Scientist: A phenylalanine at the very end of the chain marks this site on our target, a YCII-related domain-containing protein.

The target reads: METLYVVQSFHEVDGAVLPEKPVLHGMEEFARQRGEQLATQCEGVLVYAQGADTDRGEYSDPVILAKYGRVPDLQQQSLCDCF

The starting minibinder reads: SRRRRVKHMIRAVTLIGRIIILTYRSLKRQGVSPETLERALAYMLREHREFVEDTIKEAELLAEELAQ

This is the structural model for those sequences.
């Protein structure tokens, strides 16, 4: 089991809040720190963890670690349901 | 290491795709114009393509390192 930490920023384009290219981290602390940094520069930021067993091709449900500003209706449950 | 980074990037490609789908559904639910939906989708797909291209570059560098 390996965990991927994702910092997903969002920017406003024509009145819509859209995801940008994310930043990946192997450690939770770095992801949280980056999320706090980006929160001052972006419309919204979502920091989440994704566990995976790459040998079996399985993914655990994502866990939201932090949320800043305007993030689209993306919740932990919604990310799971997208499967 | 590069191998670990590439593995993480490949997994992230799928996760980013899910975020795009959820964002698109959210915009439709909000009732944004068809023109706004089209531009939003184009923007998100362009950003995703760039990430995929970055992932491919890292994977090619990994293959070169393993061949040495």
């Amino acid at each position: 089991m390996e965990t991927l930490y994702v910092v997903q920023s969002f920017h406003e384009v024509d009145g819509a809040v859209l995801p940008e290219k994310p930043v990946l981290h192997g450690m939770e602390e770095f992801a949280r720190q980056r999320g706090e940094q980006l929160a001052t520069q972006c419309e919204g930021v979502l920091v989440y963890a994704q566990g995976a067993d790459t040998d079996r091709g399985e993914y655990s449900d994502p866990v939201i670690l932090a949320k800043y500003g305007r993030v689209p209706d993306l919740q932990q449950q919604s990310l799971c349901d997208c499967f | 290491s590069r191998r670990r980074r590439v593995k993480h990037m490949i997994r992230a490609v799928t996760l980013i795709g899910r975020i795009i789908i959820l964002t698109y559904r959210s915009l439709k639910r909000q009732g944004v114009s068809p023109e706004t939906l089209e531009r939003a989708l184009a923007y998100m797909l362009r950003e995703h393509r760039e990430f995929v291209e970055d992932t491919i570059k890292e994977a090619e560098l990994l293959a070169e390192e393993l061949a040495q």

Colleague: The binder's first helix lies across the target's strands and reaches that residue, Phe83, while its second helix covers the stretch around target Leu18 and Lys21. All the structures and effects here are computed predictions, untested by experiment.

Scientist: Is predicted binding worse or better with p.Thr14Val, in the first helix?

Colleague: Neither, so the starting design remains our template, the best so far. Threonine has no steady partner, and valine reaches target Phe83 to little effect.

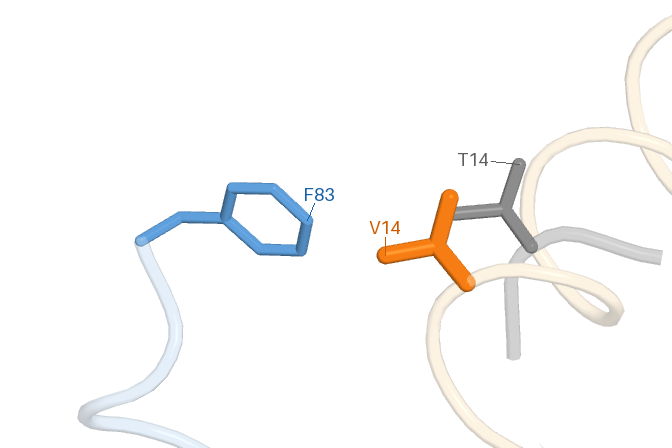
Binder p.Thr14Val beside target Phe83, with the old side chain gray, the new one orange and target residues blue. Dashes in these pictures mark polar contacts in a single prediction; the text goes by what most predictions agree on, which may be fewer bonds.

Scientist: What's the verdict on p.Ile19Met?

Colleague: Highly beneficial in the predictions, and this mutant becomes the template. On the first helix, isoleucine rests against target Phe10 and Pro19; methionine also reaches Gln8 and Leu74. Its longer, flexible chain probably fits this pocket better. The binder shifts too, giving up salt bridges to target Glu2 and Lys21.

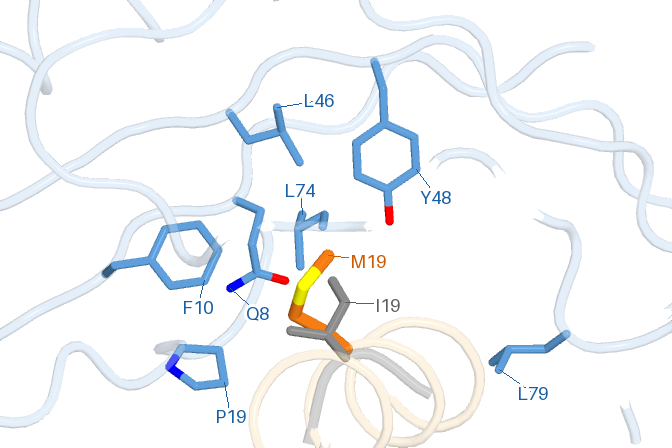
Binder p.Ile19Met among target Gln8, Phe10, Pro19 and Leu74.

Scientist: Would p.Thr14Val make this new template bind any differently?

Colleague: No, essentially no differently, as modelled. Threonine now leans on target Tyr59. Valine keeps that contact and adds Phe83, but isn't carried forward.

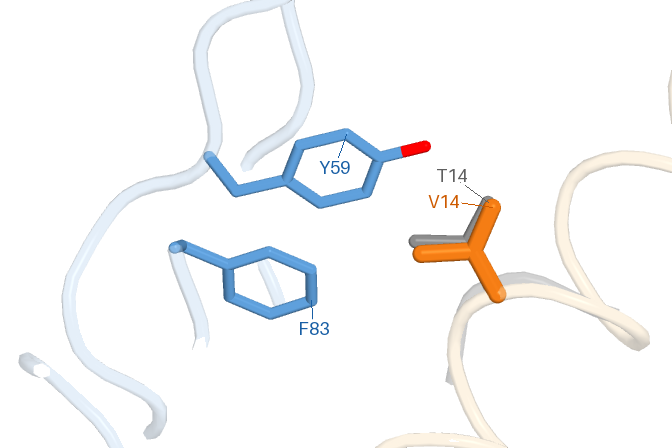
Binder p.Thr14Val beside target Tyr59 and Phe83.

Scientist: Is p.Ile21Met/p.Arg25Leu/p.Tyr43Ser an improvement?

Colleague: No, it's a large predicted step backward, and we keep the template. Binder Ile21 and Arg25 have no steady partners, whereas Tyr43, on the second helix, hydrogen-bonds to target His11 and covers Val13 and Leu18. Little serine might leave that patch bare, but the mutant can't be placed reliably on the target, and no single mutation can be blamed.

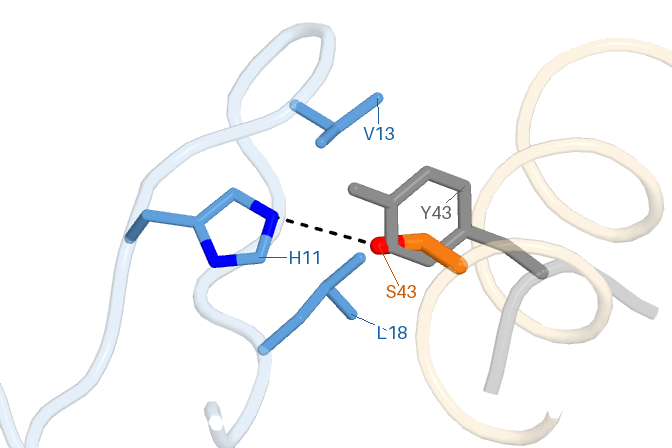
Binder p.Tyr43Ser with target His11, Val13 and Leu18.

Scientist: Would p.Arg11Ile tighten or loosen the grip?

Colleague: It's predicted to tighten it greatly, making this the template. The first-helix arginine forms a salt bridge with target Glu2 and a hydrogen bond with Thr54. Isoleucine gives those up and nestles among target Leu4, Leu24, Ala52 and Thr54. That largely nonpolar patch seems to prefer a compact hydrophobic group to a charge.

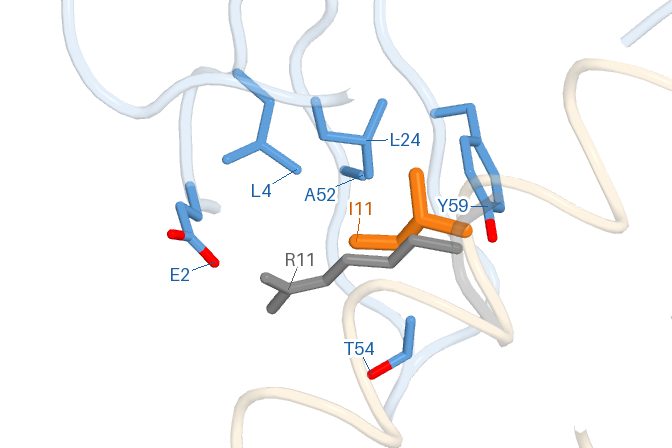
Binder p.Arg11Ile among target Glu2, Leu4, Leu24, Ala52 and Thr54.

Scientist: Is it true that p.Thr14Val/p.Ile16Tyr/p.Phe51Met would leave binding unaffected?

Colleague: No, predicted binding rises, and all three mutations enter the template. Binder Tyr16 keeps isoleucine's contacts with target Pro19 and Pro22, extends over Glu20 and Lys21, and hydrogen-bonds to the Pro19 backbone. Binder Val14 stays against target Tyr59 and Phe83 without threonine's hydrogen bond, and methionine replaces phenylalanine against target Lys21. The broad tyrosine ring is a plausible cause, though its effect isn't isolated.

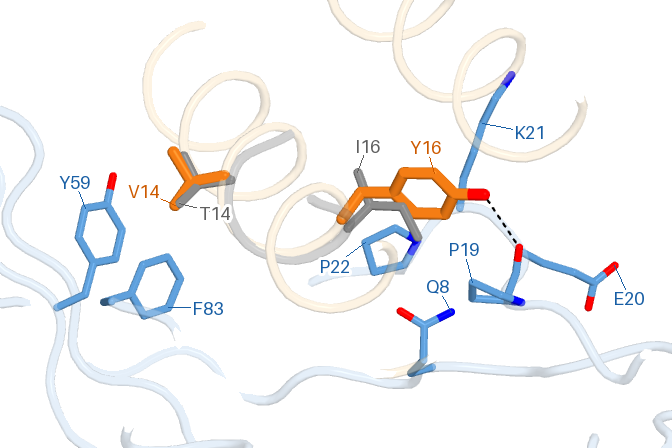
Binder p.Ile16Tyr and p.Thr14Val with target Pro19, Glu20, Lys21, Pro22, Tyr59 and Phe83.

Scientist: Is binding worse or better with p.Ser26Tyr?

Colleague: Unchanged in the prediction, so serine stays. Both residues meet the target's loop at Pro72. Tyrosine adds Asp73, but binder Arg29 loses its salt bridge to that aspartate, perhaps cancelling any gain.

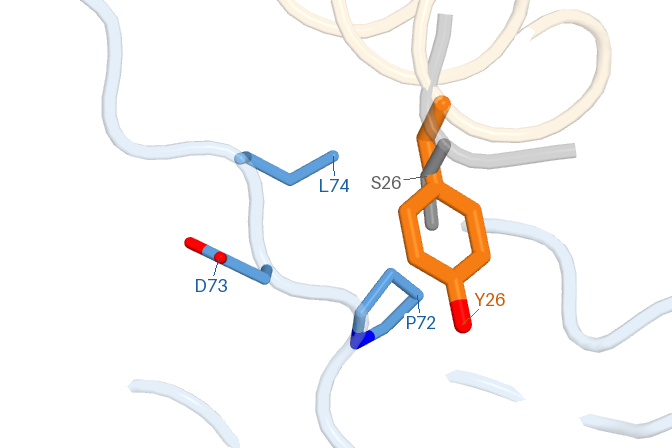
Binder p.Ser26Tyr beside target Pro72, Asp73 and Leu74.

Scientist: Your verdict on p.Tyr43Leu?

Colleague: Neutral, as computed, and tyrosine stays. Leucine loses the hydrogen bond to target His11 but still covers Val13 and Leu18, suggesting that nonpolar cover is enough here.

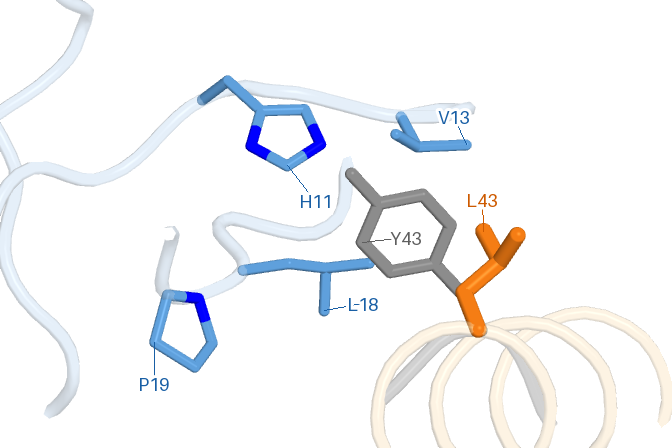
Binder p.Tyr43Leu beside target His11, Val13 and Leu18.

Scientist: Would p.Arg4Met/p.Arg18Val/p.Ile21Phe bind any differently from the template?

Colleague: No real difference is expected, so the template holds. The binder loses Arg4's salt bridge to target Glu2 and Arg18's hydrogen bonds to target Tyr48 and Gln50. The new valine meets target Cys82 and Phe83, and the phenylalanine meets Cys82, so nonpolar contact may compensate.

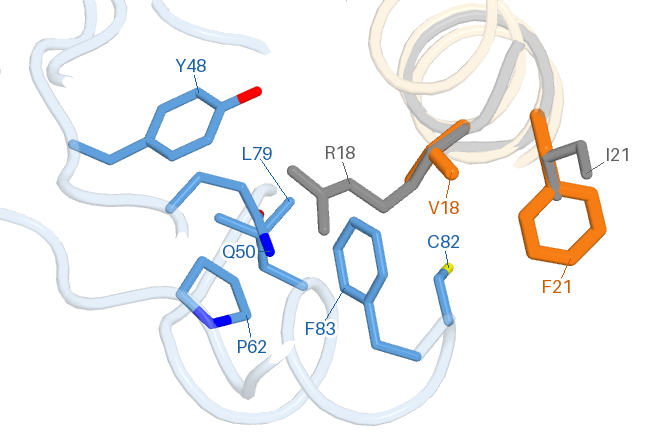
Binder p.Arg18Val and p.Ile21Phe with target Tyr48, Gln50, Cys82 and Phe83.

Scientist: Does p.Tyr16Phe improve on the template?

Colleague: No, it's predicted to be on par and isn't kept. Phenylalanine covers the same target stretch, Pro19 through Pro22, without the backbone hydrogen bond. The hydroxyl therefore looks dispensable.

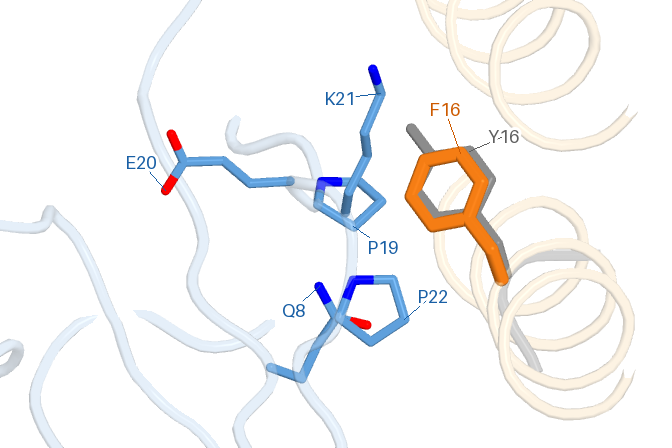
Binder p.Tyr16Phe beside target Pro19, Glu20, Lys21 and Pro22.

Scientist: Would p.Thr36Ile, in the second helix, tighten or loosen the hold?

Colleague: Likely neither, by the predictions, so threonine stays. Either side chain only grazes target Asp14 and Ala16, presumably leaving little surface to bury.

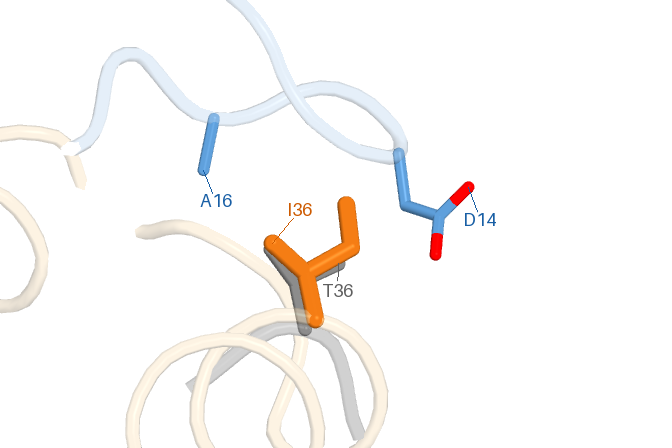
Binder p.Thr36Ile near target Asp14 and Ala16.

Scientist: Would p.Arg29Gln leave binding unaffected?

Colleague: Yes, essentially, as modelled, and arginine stays. It makes a salt bridge and a backbone hydrogen bond with target Asp73, which glutamine merely brushes. Competition from water may make those bonds worth little.

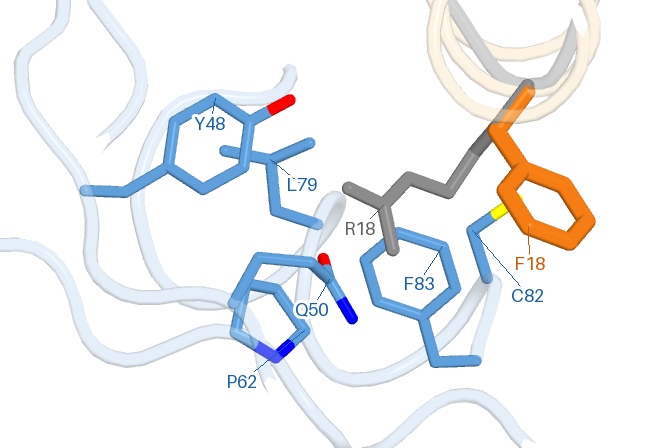
Binder p.Arg29Gln near target Asp73 and Leu74.

Scientist: Is binding worse or better with p.Arg4Met/p.Ile10Met/p.Arg18Lys?

Colleague: Neither is predicted, and the template stands. The binder's Arg4 salt bridge to target Glu2 goes again, and Met10 loses isoleucine's faint contact with target Thr54 and Tyr59. Binder Lys18 hydrogen-bonds to the target's Cys82 backbone in place of Tyr48 and Gln50, while staying against Phe83.

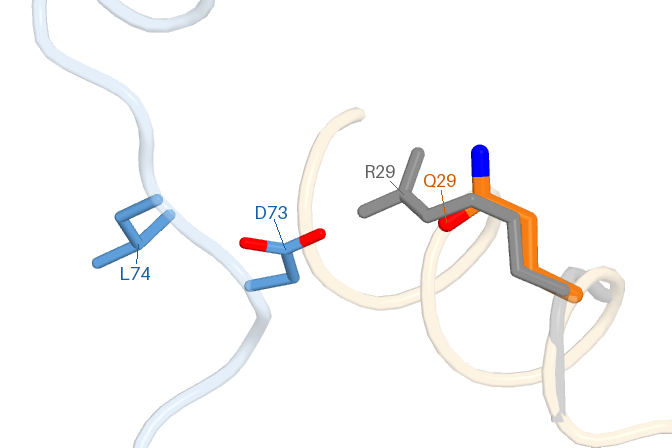
Binder p.Arg18Lys among target Tyr48, Gln50, Cys82 and Phe83.

Scientist: And the verdict on p.Leu22Ala?

Colleague: Neutral in the prediction, so leucine stays. It lies against target Leu79, whereas alanine just skims Leu74. The contacts don't explain why that loss costs so little.

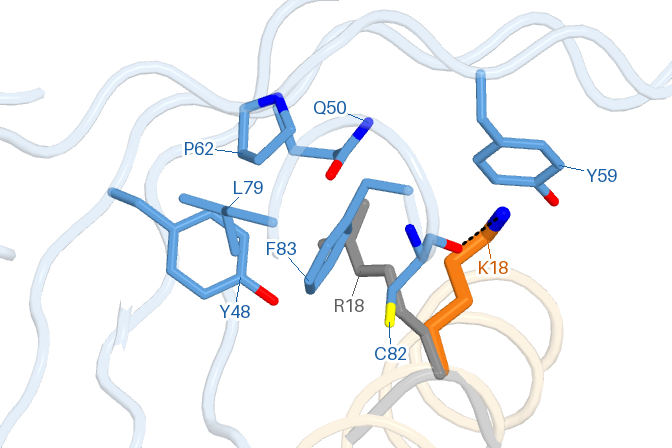
Binder p.Arg18Lys with target Tyr59, Pro62 and Leu79.



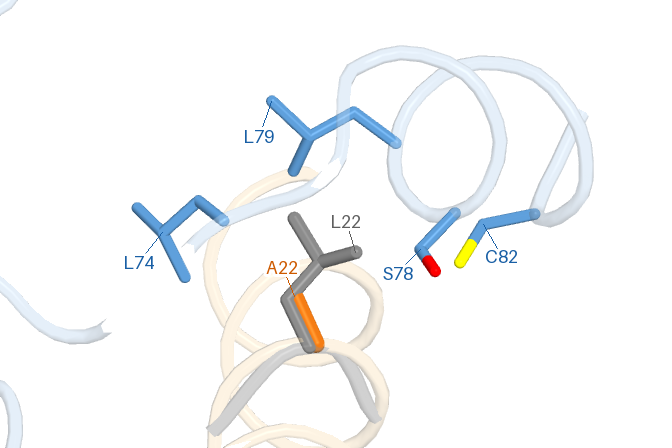
Binder p.Leu22Ala near target Leu74 and Leu79.

Scientist: Would p.Arg4Glu/p.His8Arg/p.Met19Trp bind any differently?

Colleague: Essentially no differently, as computed, so none is kept. Tryptophan retains methionine's contacts, adds target Leu46, Pro72 and Leu74, and hydrogen-bonds to Gln8 and Tyr48. Meanwhile, binder Glu4 puts a like charge near target Glu2, and binder Arg8 loses histidine's hydrogen bond to it. The pocket apparently accepts a big ring, though gains and losses could be masking each other.

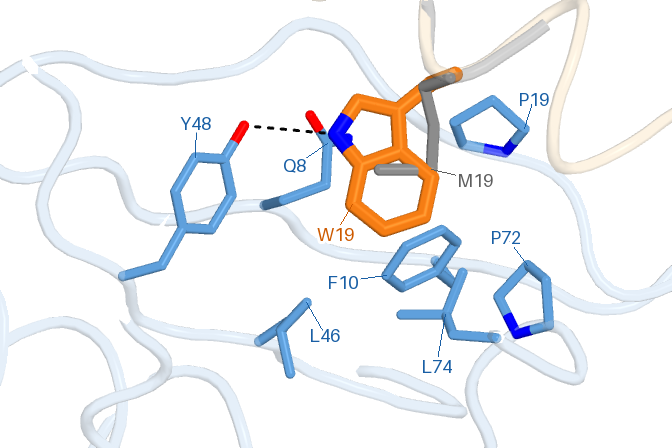
Binder p.Met19Trp among target Gln8, Phe10, Leu46, Tyr48 and Leu74.

Scientist: Is p.Arg39Tyr an improvement?

Colleague: No, predicted binding is level, and arginine stays. It hardly reaches target Asp14, while tyrosine settles on Val13 and Leu18. Binder Tyr43 loses target Val13, however, so the rings may simply trade coverage.

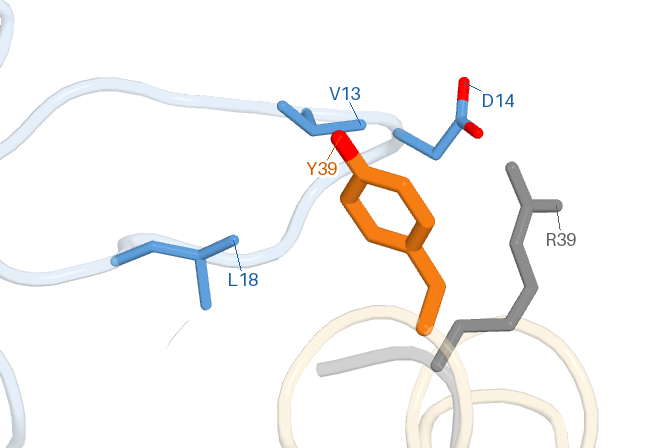
Binder p.Arg39Tyr beside target Val13, Asp14 and Leu18.

Scientist: Would p.Ala12Gly tighten or loosen the grip? And separately, on the same template, p.Arg18Phe?

Colleague: Neither mutant is expected to change it, and neither is kept. Alanine and glycine both only skim target Pro22 and Leu24. Phenylalanine at binder position 18 keeps target Phe83 but loses Pro62 and the hydrogen bonds to Tyr48 and Gln50, suggesting those bonds are optional.

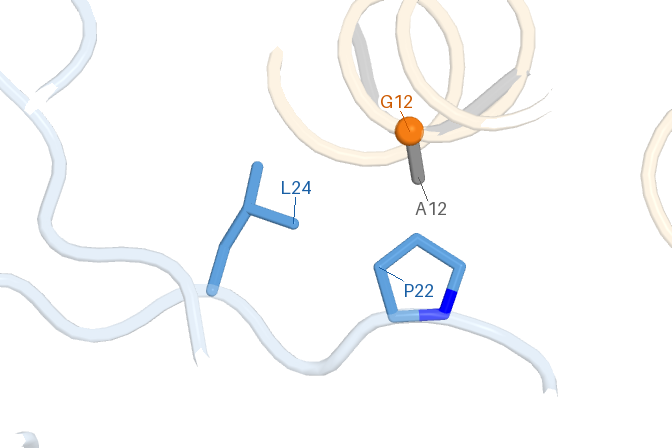
Binder p.Ala12Gly near target Pro22 and Leu24.

Scientist: Is it true that p.Leu15Phe/p.Met19Glu/p.Leu22Val would leave binding unaffected?

Colleague: No, predicted binding drops, and the template stays. Binder Phe15 keeps target Val6 and Gln50 and adds Tyr59, while binder Val22 meets target Ser78 instead of Leu79. Glutamate takes methionine's place against target Gln8, Phe10 and Pro19. Burying a charge there is a likely cost, but these mutations aren't separated.

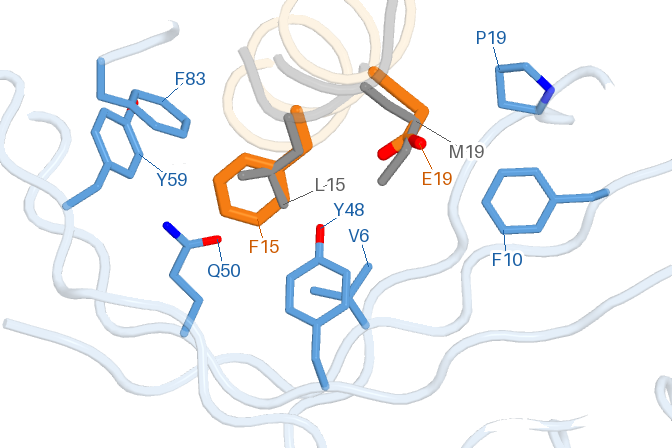
Binder p.Met19Glu and p.Leu15Phe with target Val6, Phe10, Pro19, Gln50 and Tyr59.

Scientist: Which design comes out best overall?

Colleague: The one carrying p.Arg11Ile/p.Thr14Val/p.Ile16Tyr/p.Ile19Met/p.Phe51Met, predicted to bind far better than the start, with a confidently modelled interface.

It reads: SRRRRVKHMIIAVVLYGRMIILTYRSLKRQGVSPETLERALAYMLREHREMVEDTIKEAELLAEELAQ

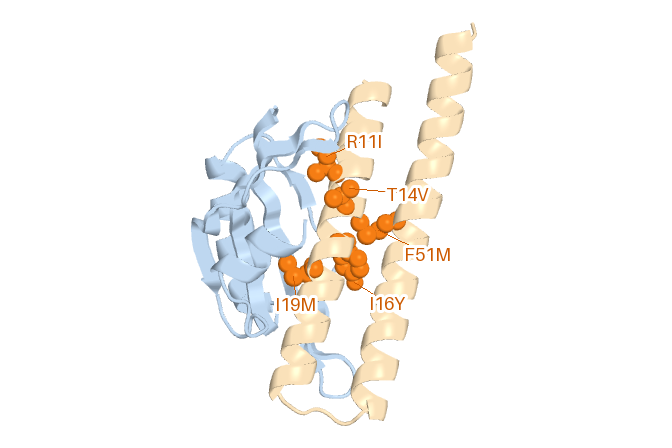
The final complex, with the target pale blue, the binder pale orange and side chains that differ from the start as orange spheres.

Scientist: So what does this target want from a binder?

Colleague: The predictions favor well-fitted nonpolar side chains along the first helix. The clearest cases are isoleucine at binder position 11, against target Leu4, Leu24 and Ala52, and a long, uncharged residue such as methionine at 19, beside target Phe10 and Pro19. More tentatively, they favor an aromatic ring at binder position 16 and nonpolar bulk at 43, over target Val13 and Leu18.

The polar bonds from binder positions 16, 18, 29 and 43 each look replaceable, and extra contact at 14, 26 or 39 brings little alone. Avoid arginine at 11, and be wary of glutamate at 19 or serine at 43, though those last two warnings rest on combined mutations.